# Reading a nanobody interface on a calcineurin-like phosphoesterase

The most distinctive residue of this site was a loop asparagine, which the starting nanobody approached from CDR1, CDR3 and its framework at once. It belonged to the target, a calcineurin-like phosphoesterase domain-containing protein from the Terrabacteria group, and lay just past a helix, near a hydrophobic patch. All structures and changes in binding here were computed, and none was measured.

Target sequence: MKILAISDIEEEYLWGNFAAEKLEGVELILSCGDLAPEYLEFLVTMTNVPLLYVHGNHDQKYDFRPPQGCVCIDGSTASVLGLRIAGLGGSMRYKEGSHMYTEEDMCRRARRLDRQIRRQGGLDVFLTHAPAAGWGDLEDRAHLGFRCFNDILERWQPDLMFHGHVHGSYVRELPTETEHDCGTRIINAFGRAETIWPREEGEKMEAKERK

Starting nanobody: QVQLVESGGALVQPGGSLRLSCAASGFTDNIYVMRWYRQAPGKEREWVAAILTSSGYTTYEDSVKGRFTISRDDARNTVYLQMNSLKPEDTAVYYCAALELRIRRGGDIIDQYVHWGQGTQVTVSS

Folding the sequences together gives this model.
Amino acid sequence: MKILAISDIEEEYLWGNFAAEKLEGVELILSCGDLAPEYLEFLVTMTNVPLLYVHGNHDQKYDFRPPQGCVCIDGSTASVLGLRIAGLGGSMRYKEGSHMYTEEDMCRRARRLDRQIRRQGGLDVFLTHAPAAGWGDLEDRAHLGFRCFNDILERWQPDLMFHGHVHGSYVRELPTETEHDCGTRIINAFGRAETIWPREEGEKMEAKERK
Amino acid sequence: QVQLVESGGALVQPGGSLRLSCAASGFTDNIYVMRWYRQAPGKEREWVAAILTSSGYTTYEDSVKGRFTISRDDARNTVYLQMNSLKPEDTAVYYCAALELRIRRGGDIIDQYVHWGQGTQVTVSS
């Protein structure tokens, strides 16, 4: 299964200069948030691909103008094409408004989500807007990761986590992909990222041996 | 049970115009996109145009932009394809399609279905 993850920047490569070949073999689109609802609608009109999303901290417009043909999984789980997904949108609170949370508020959301993950029998993909604390976050308040995301990763050990929110231009050598201590591949989908699930056996074995 | 019936296919001369209709019955709130596809002899079926059922947002394949217009009549549950400046290369069977996104309770399982019409023949020839 080829997965396209998107976040934060409406890619001109897709939106302004679309060709069907650019999404060849993509079977699932996951949005990490901070994207215009019109961009998500464009992608579902141009493809036969299901699109699931969480909110970014700038997505207050979604509260009254959600994208049609897209599925919100913010604070919930879903199963699609045999893939078990859970989502937690939003960022660390730095001002008033929706889609921003204290660590304590996010922890309450994560506990509710944990019960849903148990009910669906596990987790293959964790979809967030903000990163997990210590795994692609920054030191400023707006870009702090959530510690409770690490609890979900350690407990359920999904193959993949996608997040956005943090742009590599803020940190010159911030990697777009890293591996969590629990073995989860963490992918920064700022702009776009493609990946294969499940990982090819040779690639997965090679990555684990390096760690 | 979603059923789609295309009509309006005909023989027309190059440079001519034609309007296709797709009447939908059994339409549900889960239908989020309506599309036109075409299949020329000996070729694979290809996407032509699409319209979102709620917002009316439209998209087009590059070779038909500026010549074809997709539209919808909500009151009649009908989707149209207005084809102008027709070329011999537009000769094909044209199919209407409806995309349905179902969320099944009890596990939040997401399924996608494509509903097809039977097609209508468009021939552009002198």

Numbering runs sequentially along each chain, with no antibody scheme. Each trial was built on the best variant so far, the working design, and compared with it.

## CDR3 and the target's loops

Trial 1 combined I109Y and I110H in CDR3. Binder I109 had only grazed target S79, while I110 sat among target L52, V71, A78 and V80 and paired its backbone with S79. Think of these swaps as a predicted downgrade to binding. The variant could not be placed reliably, but polar histidine plausibly suited that greasy patch poorly.

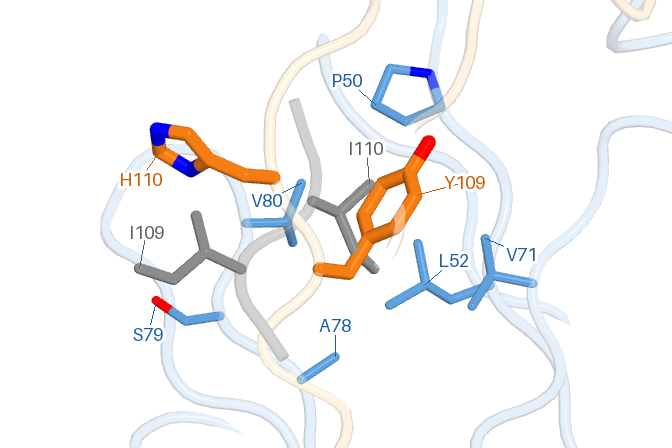
I110H and I109Y near target L52, V71, S79 and V80, with old side chains gray, new ones orange and target residues blue. Only one of the repeated predictions is pictured each time, with dashes for its possible hydrogen bonds; the text follows the consensus of the predictions, so the two can differ.

Trial 2 made L99T in CDR3, where leucine had rested against the target's loop asparagine, N48. The verdict was probably a better binder, and it became the working design. Threonine hydrogen-bonded to N48, although binder Q112 lost its bond to that residue's backbone. A small hydroxyl side chain seemed a better partner for the amide than plain hydrocarbon.

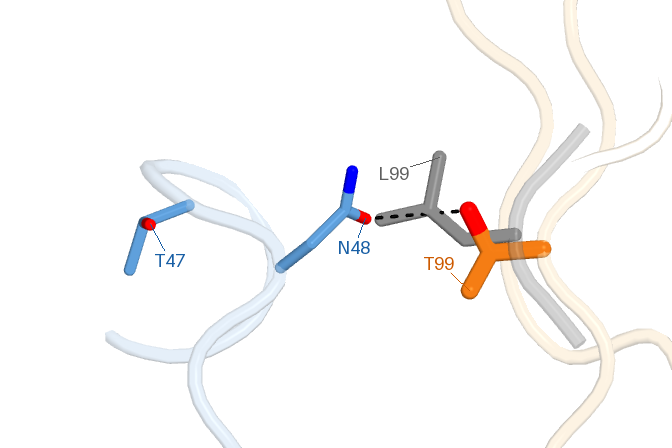
L99T beside target T47 and N48.

Trial 3 paired T53H with T59Y in CDR2. Binder T53 had hydrogen-bonded to target Q68, while T59 touched target F42 and M46 and bonded to T45. The predicted interface came out about level with the working design's, so neither swap was kept. Both hydrogen bonds disappeared, and neighbouring residues lost touch with T45. Tyrosine's ring lay against F42 and T45, which may have compensated.

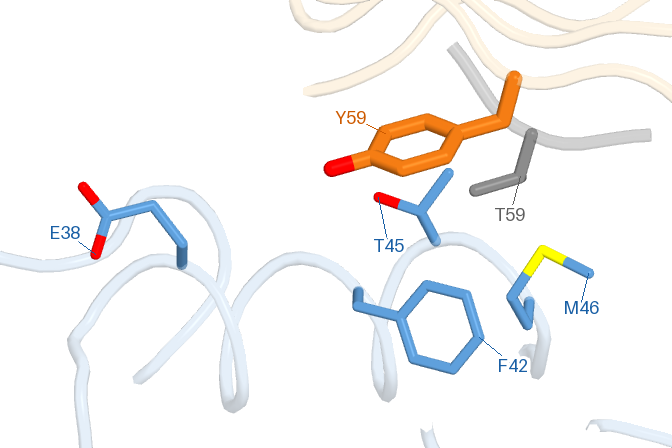
T59Y beside target F42, T45 and M46.

Trial 4 tried R35Y with T53S. Binder R35, in CDR1, had hydrogen-bonded to target N48 and the backbone of V44, T45 and T47, while T53 bonded to target Q68. The thing to know about this pair is that it greatly weakened the modelled interaction. No dependable pose emerged. Arginine can offer hydrogen bonds to several carbonyls at a helix end, which tyrosine probably could not imitate, though T53S may also have contributed.

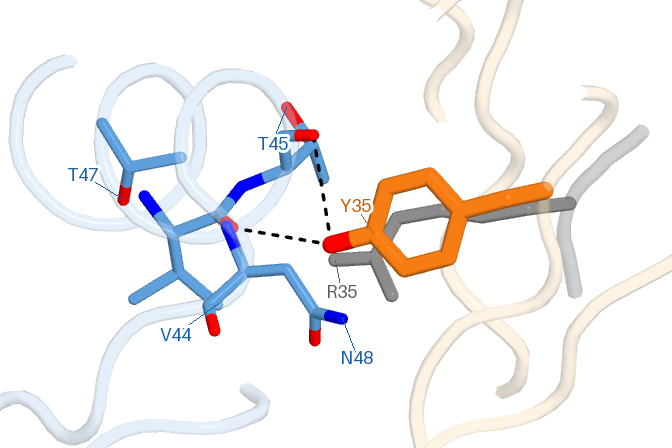
R35Y near target V44, T45, T47 and N48.

## The hydrophobic patch and the helix

Trial 5 made I110F alone, replacing the isoleucine seated among target L52, V71, A78 and V80. The model expected binding to fall. Phenylalanine kept the backbone bond to target S79 but traded contact with A78 for P50. Being hydrophobic was apparently insufficient, and a flat ring probably fitted less well than a compact, branched chain.

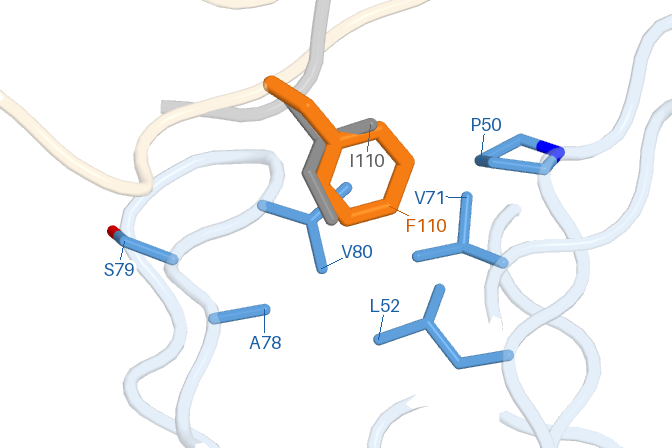
I110F among target P50, L52, V71, A78 and V80.

Trial 6 combined T59D and I110S, changing the binder's contacts with both the helix (F42, T45, M46) and the hydrophobic patch. After these swaps, the nanobody likely bound far more loosely. Its position was uncertain, so the explanation is an inference: serine would leave the patch underfilled, and aspartate would put a charge beside nonpolar side chains.

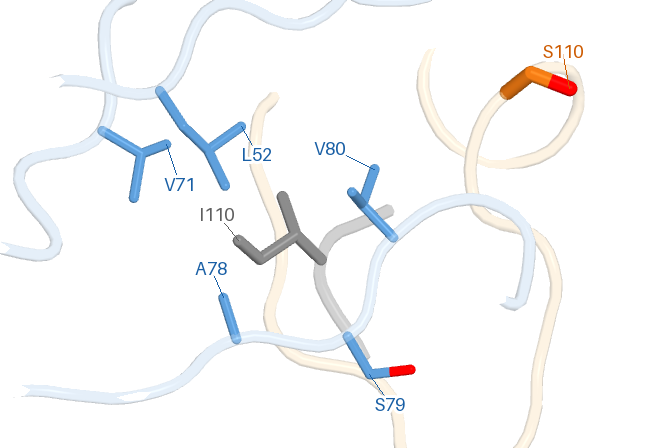
I110S, laid onto the earlier design's pose, near target L52, V71, A78 and V80.

Trial 7 joined T99E to I110W, replacing the threonine bonded to target N48 and the isoleucine in the patch. This amounted to a large downgrade in predicted binding. There was no trustworthy structure to inspect. Both replacements were larger, and either might have crowded its site.

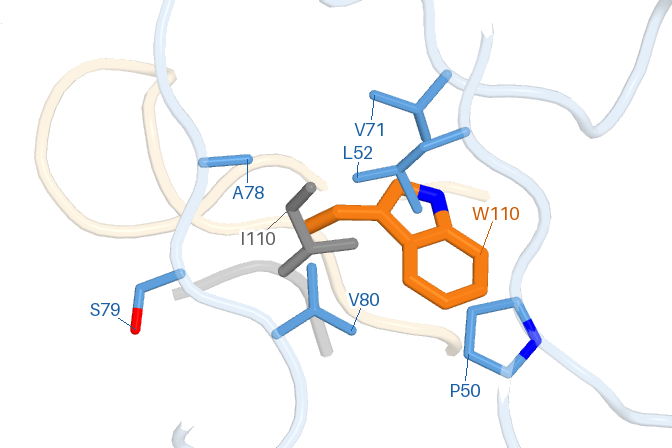
I110W near target P50, L52, V71 and V80.

Trial 8 trimmed a methyl group with T59S, where threonine had touched target F42 and M46 and bonded to T45. It went down as probably neutral for binding and was not carried forward. Serine kept the hydrogen bond and gave up the nonpolar contacts, suggesting that those added little at this position.

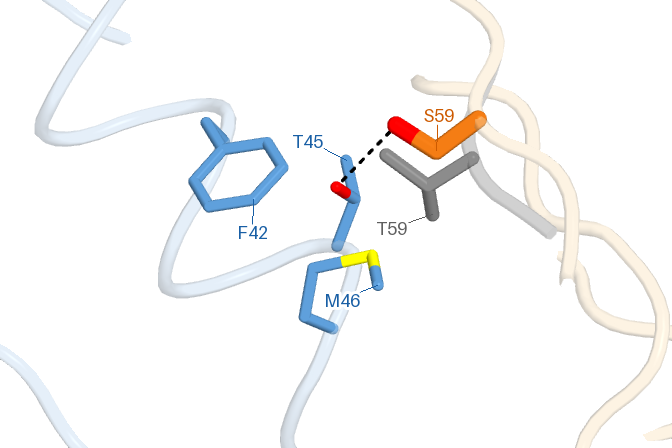
T59S beside target F42, T45 and M46.

Trial 9 made L52G and Y57R in CDR2. The binder's own L52 had leaned on target E41 and T45, and its Y57 on F42 and T45. The computed interface was worse than the working design's. Glycine hardly reached T45, arginine retained only F42, and hydrogen bonds from binder Y37 to target N48 and binder T59 to target T45 vanished. Thinner coverage of the helix was a plausible cause.

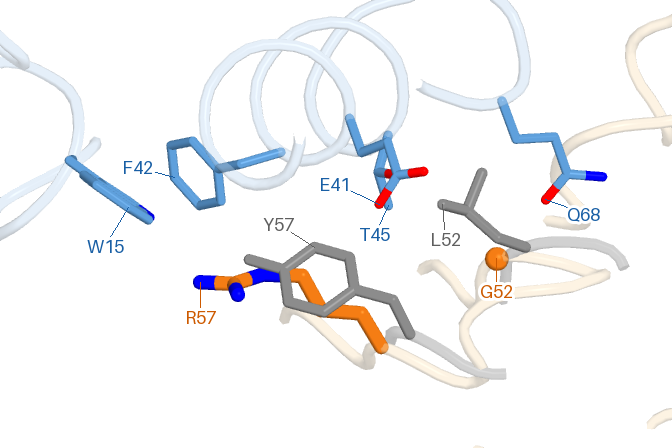
Y57R and L52G near target E41, F42 and T45.

## From the asparagine loop to the S79 strand

Trial 10 paired T99Y with Q112I in CDR3. Binder T99 had bonded to target N48, and Q112 had rested on target P50. The main point here is that the predicted interaction weakened sharply. The model settled on no clear pose. Tyrosine may have been too bulky beside N48, but neither swap was tested separately.

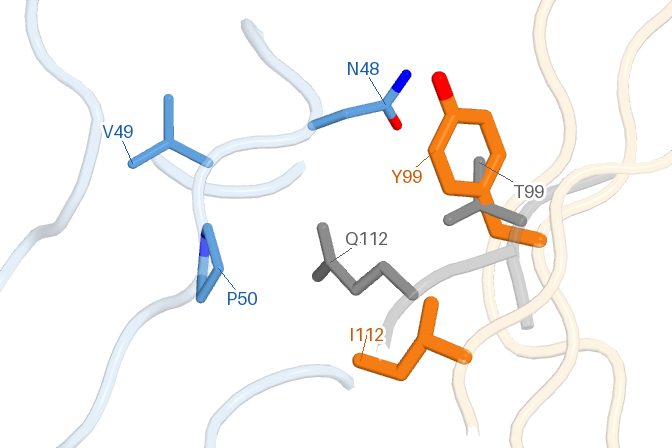
Q112I and T99Y, laid onto the earlier design's pose, near target N48, V49 and P50.

Trial 11 paired D108L with Q112M. In the working design, binder D108 only skimmed target A78 and S79, and Q112 lay against target P50. The model expected binding to rise greatly, and this became the working design. Methionine stretched along target N48, V49 and P50, while L108 formed a backbone bond with S79, as D108 had in the starting design. A flexible nonpolar chain probably suited the loop, and removing the charge may have steadied the strand pairing. The credit could not be divided.

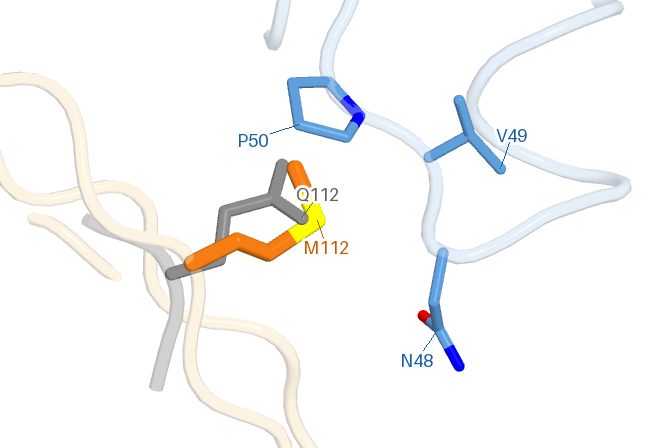
Q112M beside target N48, V49 and P50.

Trial 12 tried L108Y and I110K. Both old residues had backbone bonds to target S79, and I110 also filled the hydrophobic patch. After the swaps, predicted binding was far looser. Tyrosine touched S79, but lysine found no lasting contact. Binder G107 and I109 took over the backbone pairing, with I109 reaching target L52. The strand seemed to have slipped by one residue, perhaps to avoid burying lysine's charge.

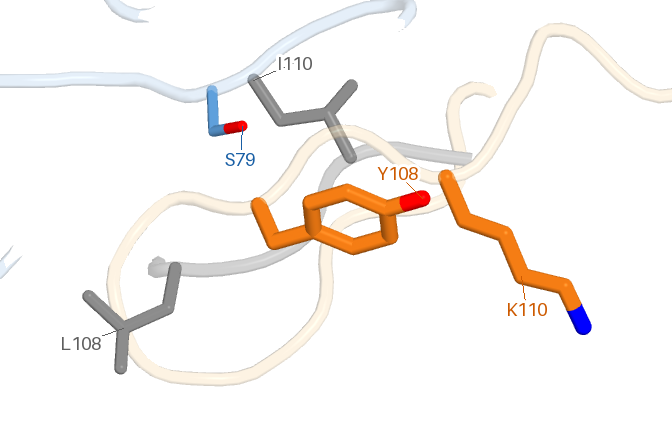
I110K and L108Y near target S79, with the old binder laid onto the new pose.

## Around Q68 and the helix

Trial 13 made S54G in CDR2, where serine had lain against target Q68 and bonded to it through its own backbone. Think of this as a neutral swap for predicted binding, which left the working design unchanged. Glycine only brushed Q68, so the serine's contacts appeared dispensable.

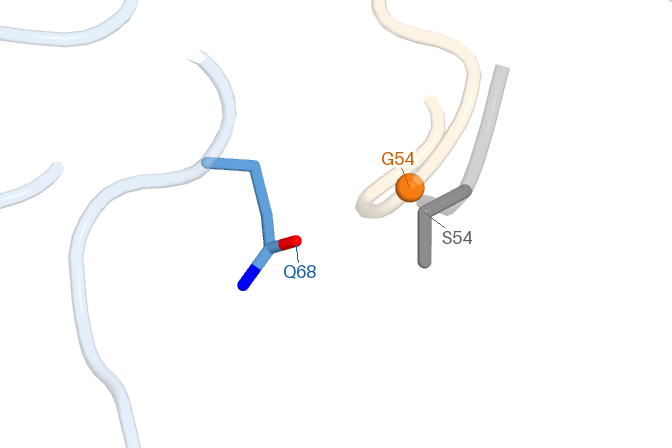
S54G beside target Q68.

Trial 14 combined L52V and T59I. Binder L52 had touched target E41 and T45, while T59 touched F42, T45 and M46 and bonded to T45. The verdict was probably a much worse binder. Valine contacted target Q68 instead of the helix, isoleucine kept the packing without the hydrogen bond, and binder A50 and Y57 lost T45. Even conservative swaps could apparently disturb the close fit around that residue.

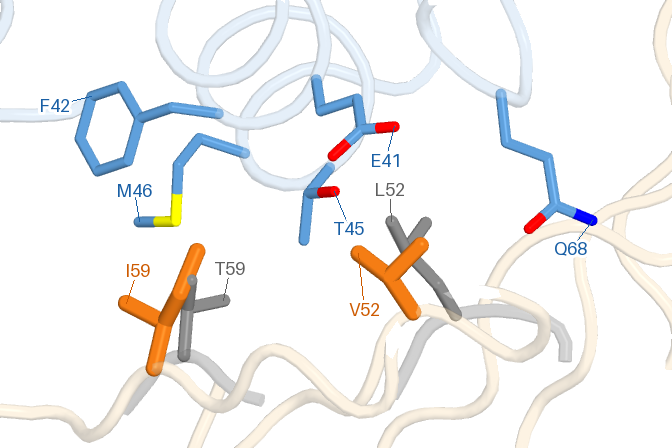
T59I and L52V near target E41, F42, T45, M46 and Q68.

Trial 15 made R35L and L52I. The arginine had bonded to target N48 and the backbone at the helix end, and the leucine had touched target E41 and T45. The modelled interface fell far below the working design's. Binder L35 merely touched N48, Y37 lost its bond there, and I52 reached E41 and Q68 but not T45. Leucine's side chain cannot donate hydrogen bonds, making R35L a likely contributor, though it was not isolated.

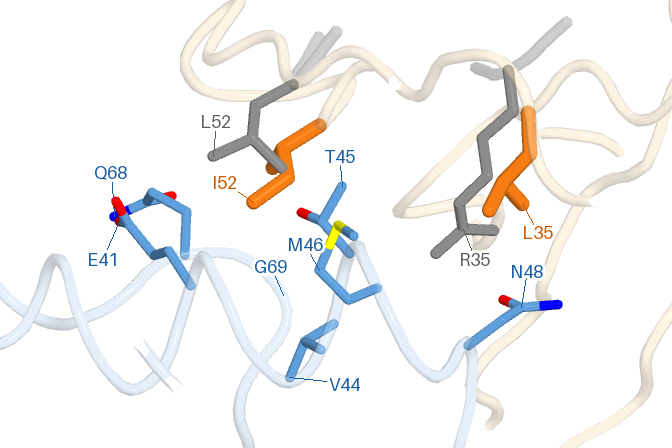
L52I and R35L near target E41, V44, T45, N48 and Q68.

Trial 16 combined Y32N in CDR1 with S54G. Binder Y32 had covered target V44, Q68 and G69, and S54 had contacted Q68. The thing to know about this pair is that it strengthened the predicted interaction, so both swaps entered the working design. Asparagine hydrogen-bonded to the G69 backbone, while glycine stayed at the edge of Q68. Binder S55 gained a bond to target E41, and Y57 gained contact with E41 while losing T45. Since S54G alone had been neutral, Y32N probably drove the gain by offering the loop backbone a polar partner, although the swaps may have cooperated.

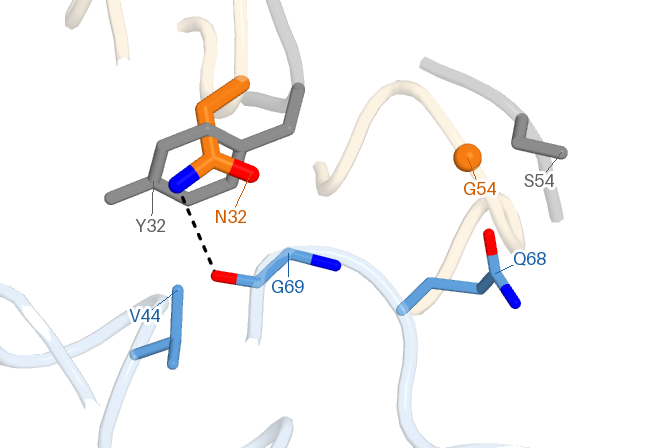
Y32N and S54G near target V44, Q68 and G69.

## The rim of CDR3

Trial 17 reversed a charge with D111K, at a position without persistent target contact. The model expected binding to hold, and the swap was not kept. Lysine found no steady partner either, which probably explained the tolerance, although binder I110 lost touch with target A78.

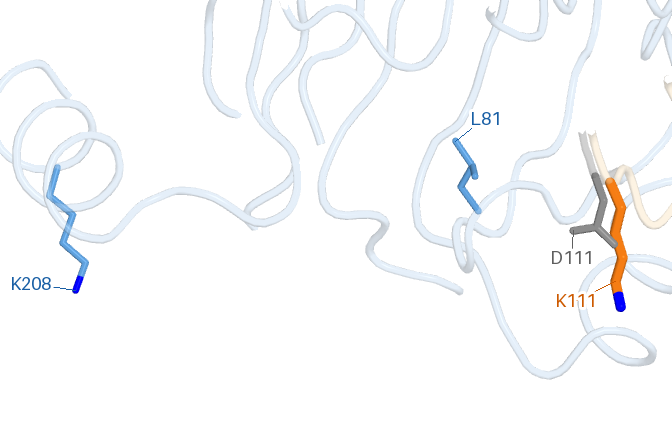
D111K shown with target L81 and K208.

Trial 18 made Y113D, replacing a tyrosine that likewise had no regular partner on the target. Afterwards the nanobody likely bound as before, and the working design stood. Aspartate also stayed unengaged, and a lost contact between binder L52 and target T45 carried no evident cost.

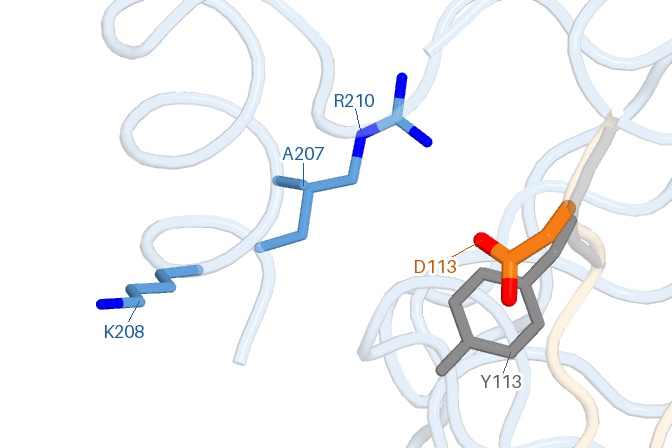
Y113D shown with target A207, K208 and R210.

## What this target wants from a binder

The best design overall came from trial 16 and carried Y32N, S54G, L99T, D108L and Q112M. It was predicted to bind far better than the start, with a confidently modelled interface.

Final nanobody: QVQLVESGGALVQPGGSLRLSCAASGFTDNINVMRWYRQAPGKEREWVAAILTGSGYTTYEDSVKGRFTISRDDARNTVYLQMNSLKPEDTAVYYCAATELRIRRGGLIIDMYVHWGQGTQVTVSS

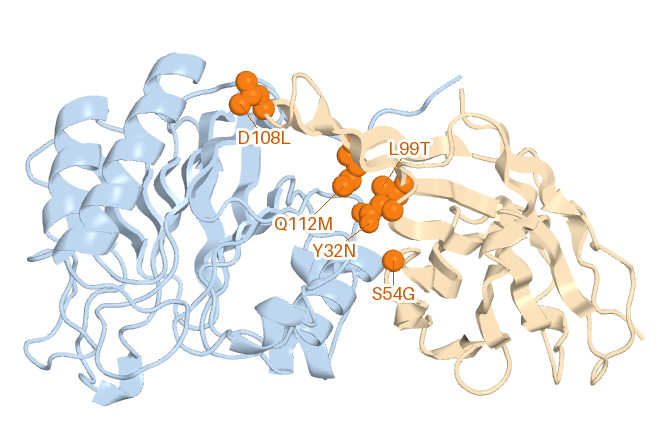
The whole final complex, with the target pale blue, the binder pale orange and side chains that differ from the start as orange spheres.

Around target N48, the predictions favored polar partners: binder R35, which also reached the backbone at the helix end, framework Y37 and a small hydroxyl at 99. Beside them, they favored M112 along the loop, together with L108 at the S79 strand. The hydrophobic patch was best served by isoleucine at binder position 110. Every variant with an aromatic, small polar or charged residue there fared worse, although only phenylalanine was tested alone.

On the helix, the predictions favored leucine at binder 52 and threonine or serine at 59, and near target G69 a short amide at 32. Binder positions 54, 111 and 113 tolerated the swaps tried. Judging from paired swaps, the things to avoid were replacing R35, enlarging residue 99, and shortening or rebranching the binder's L52.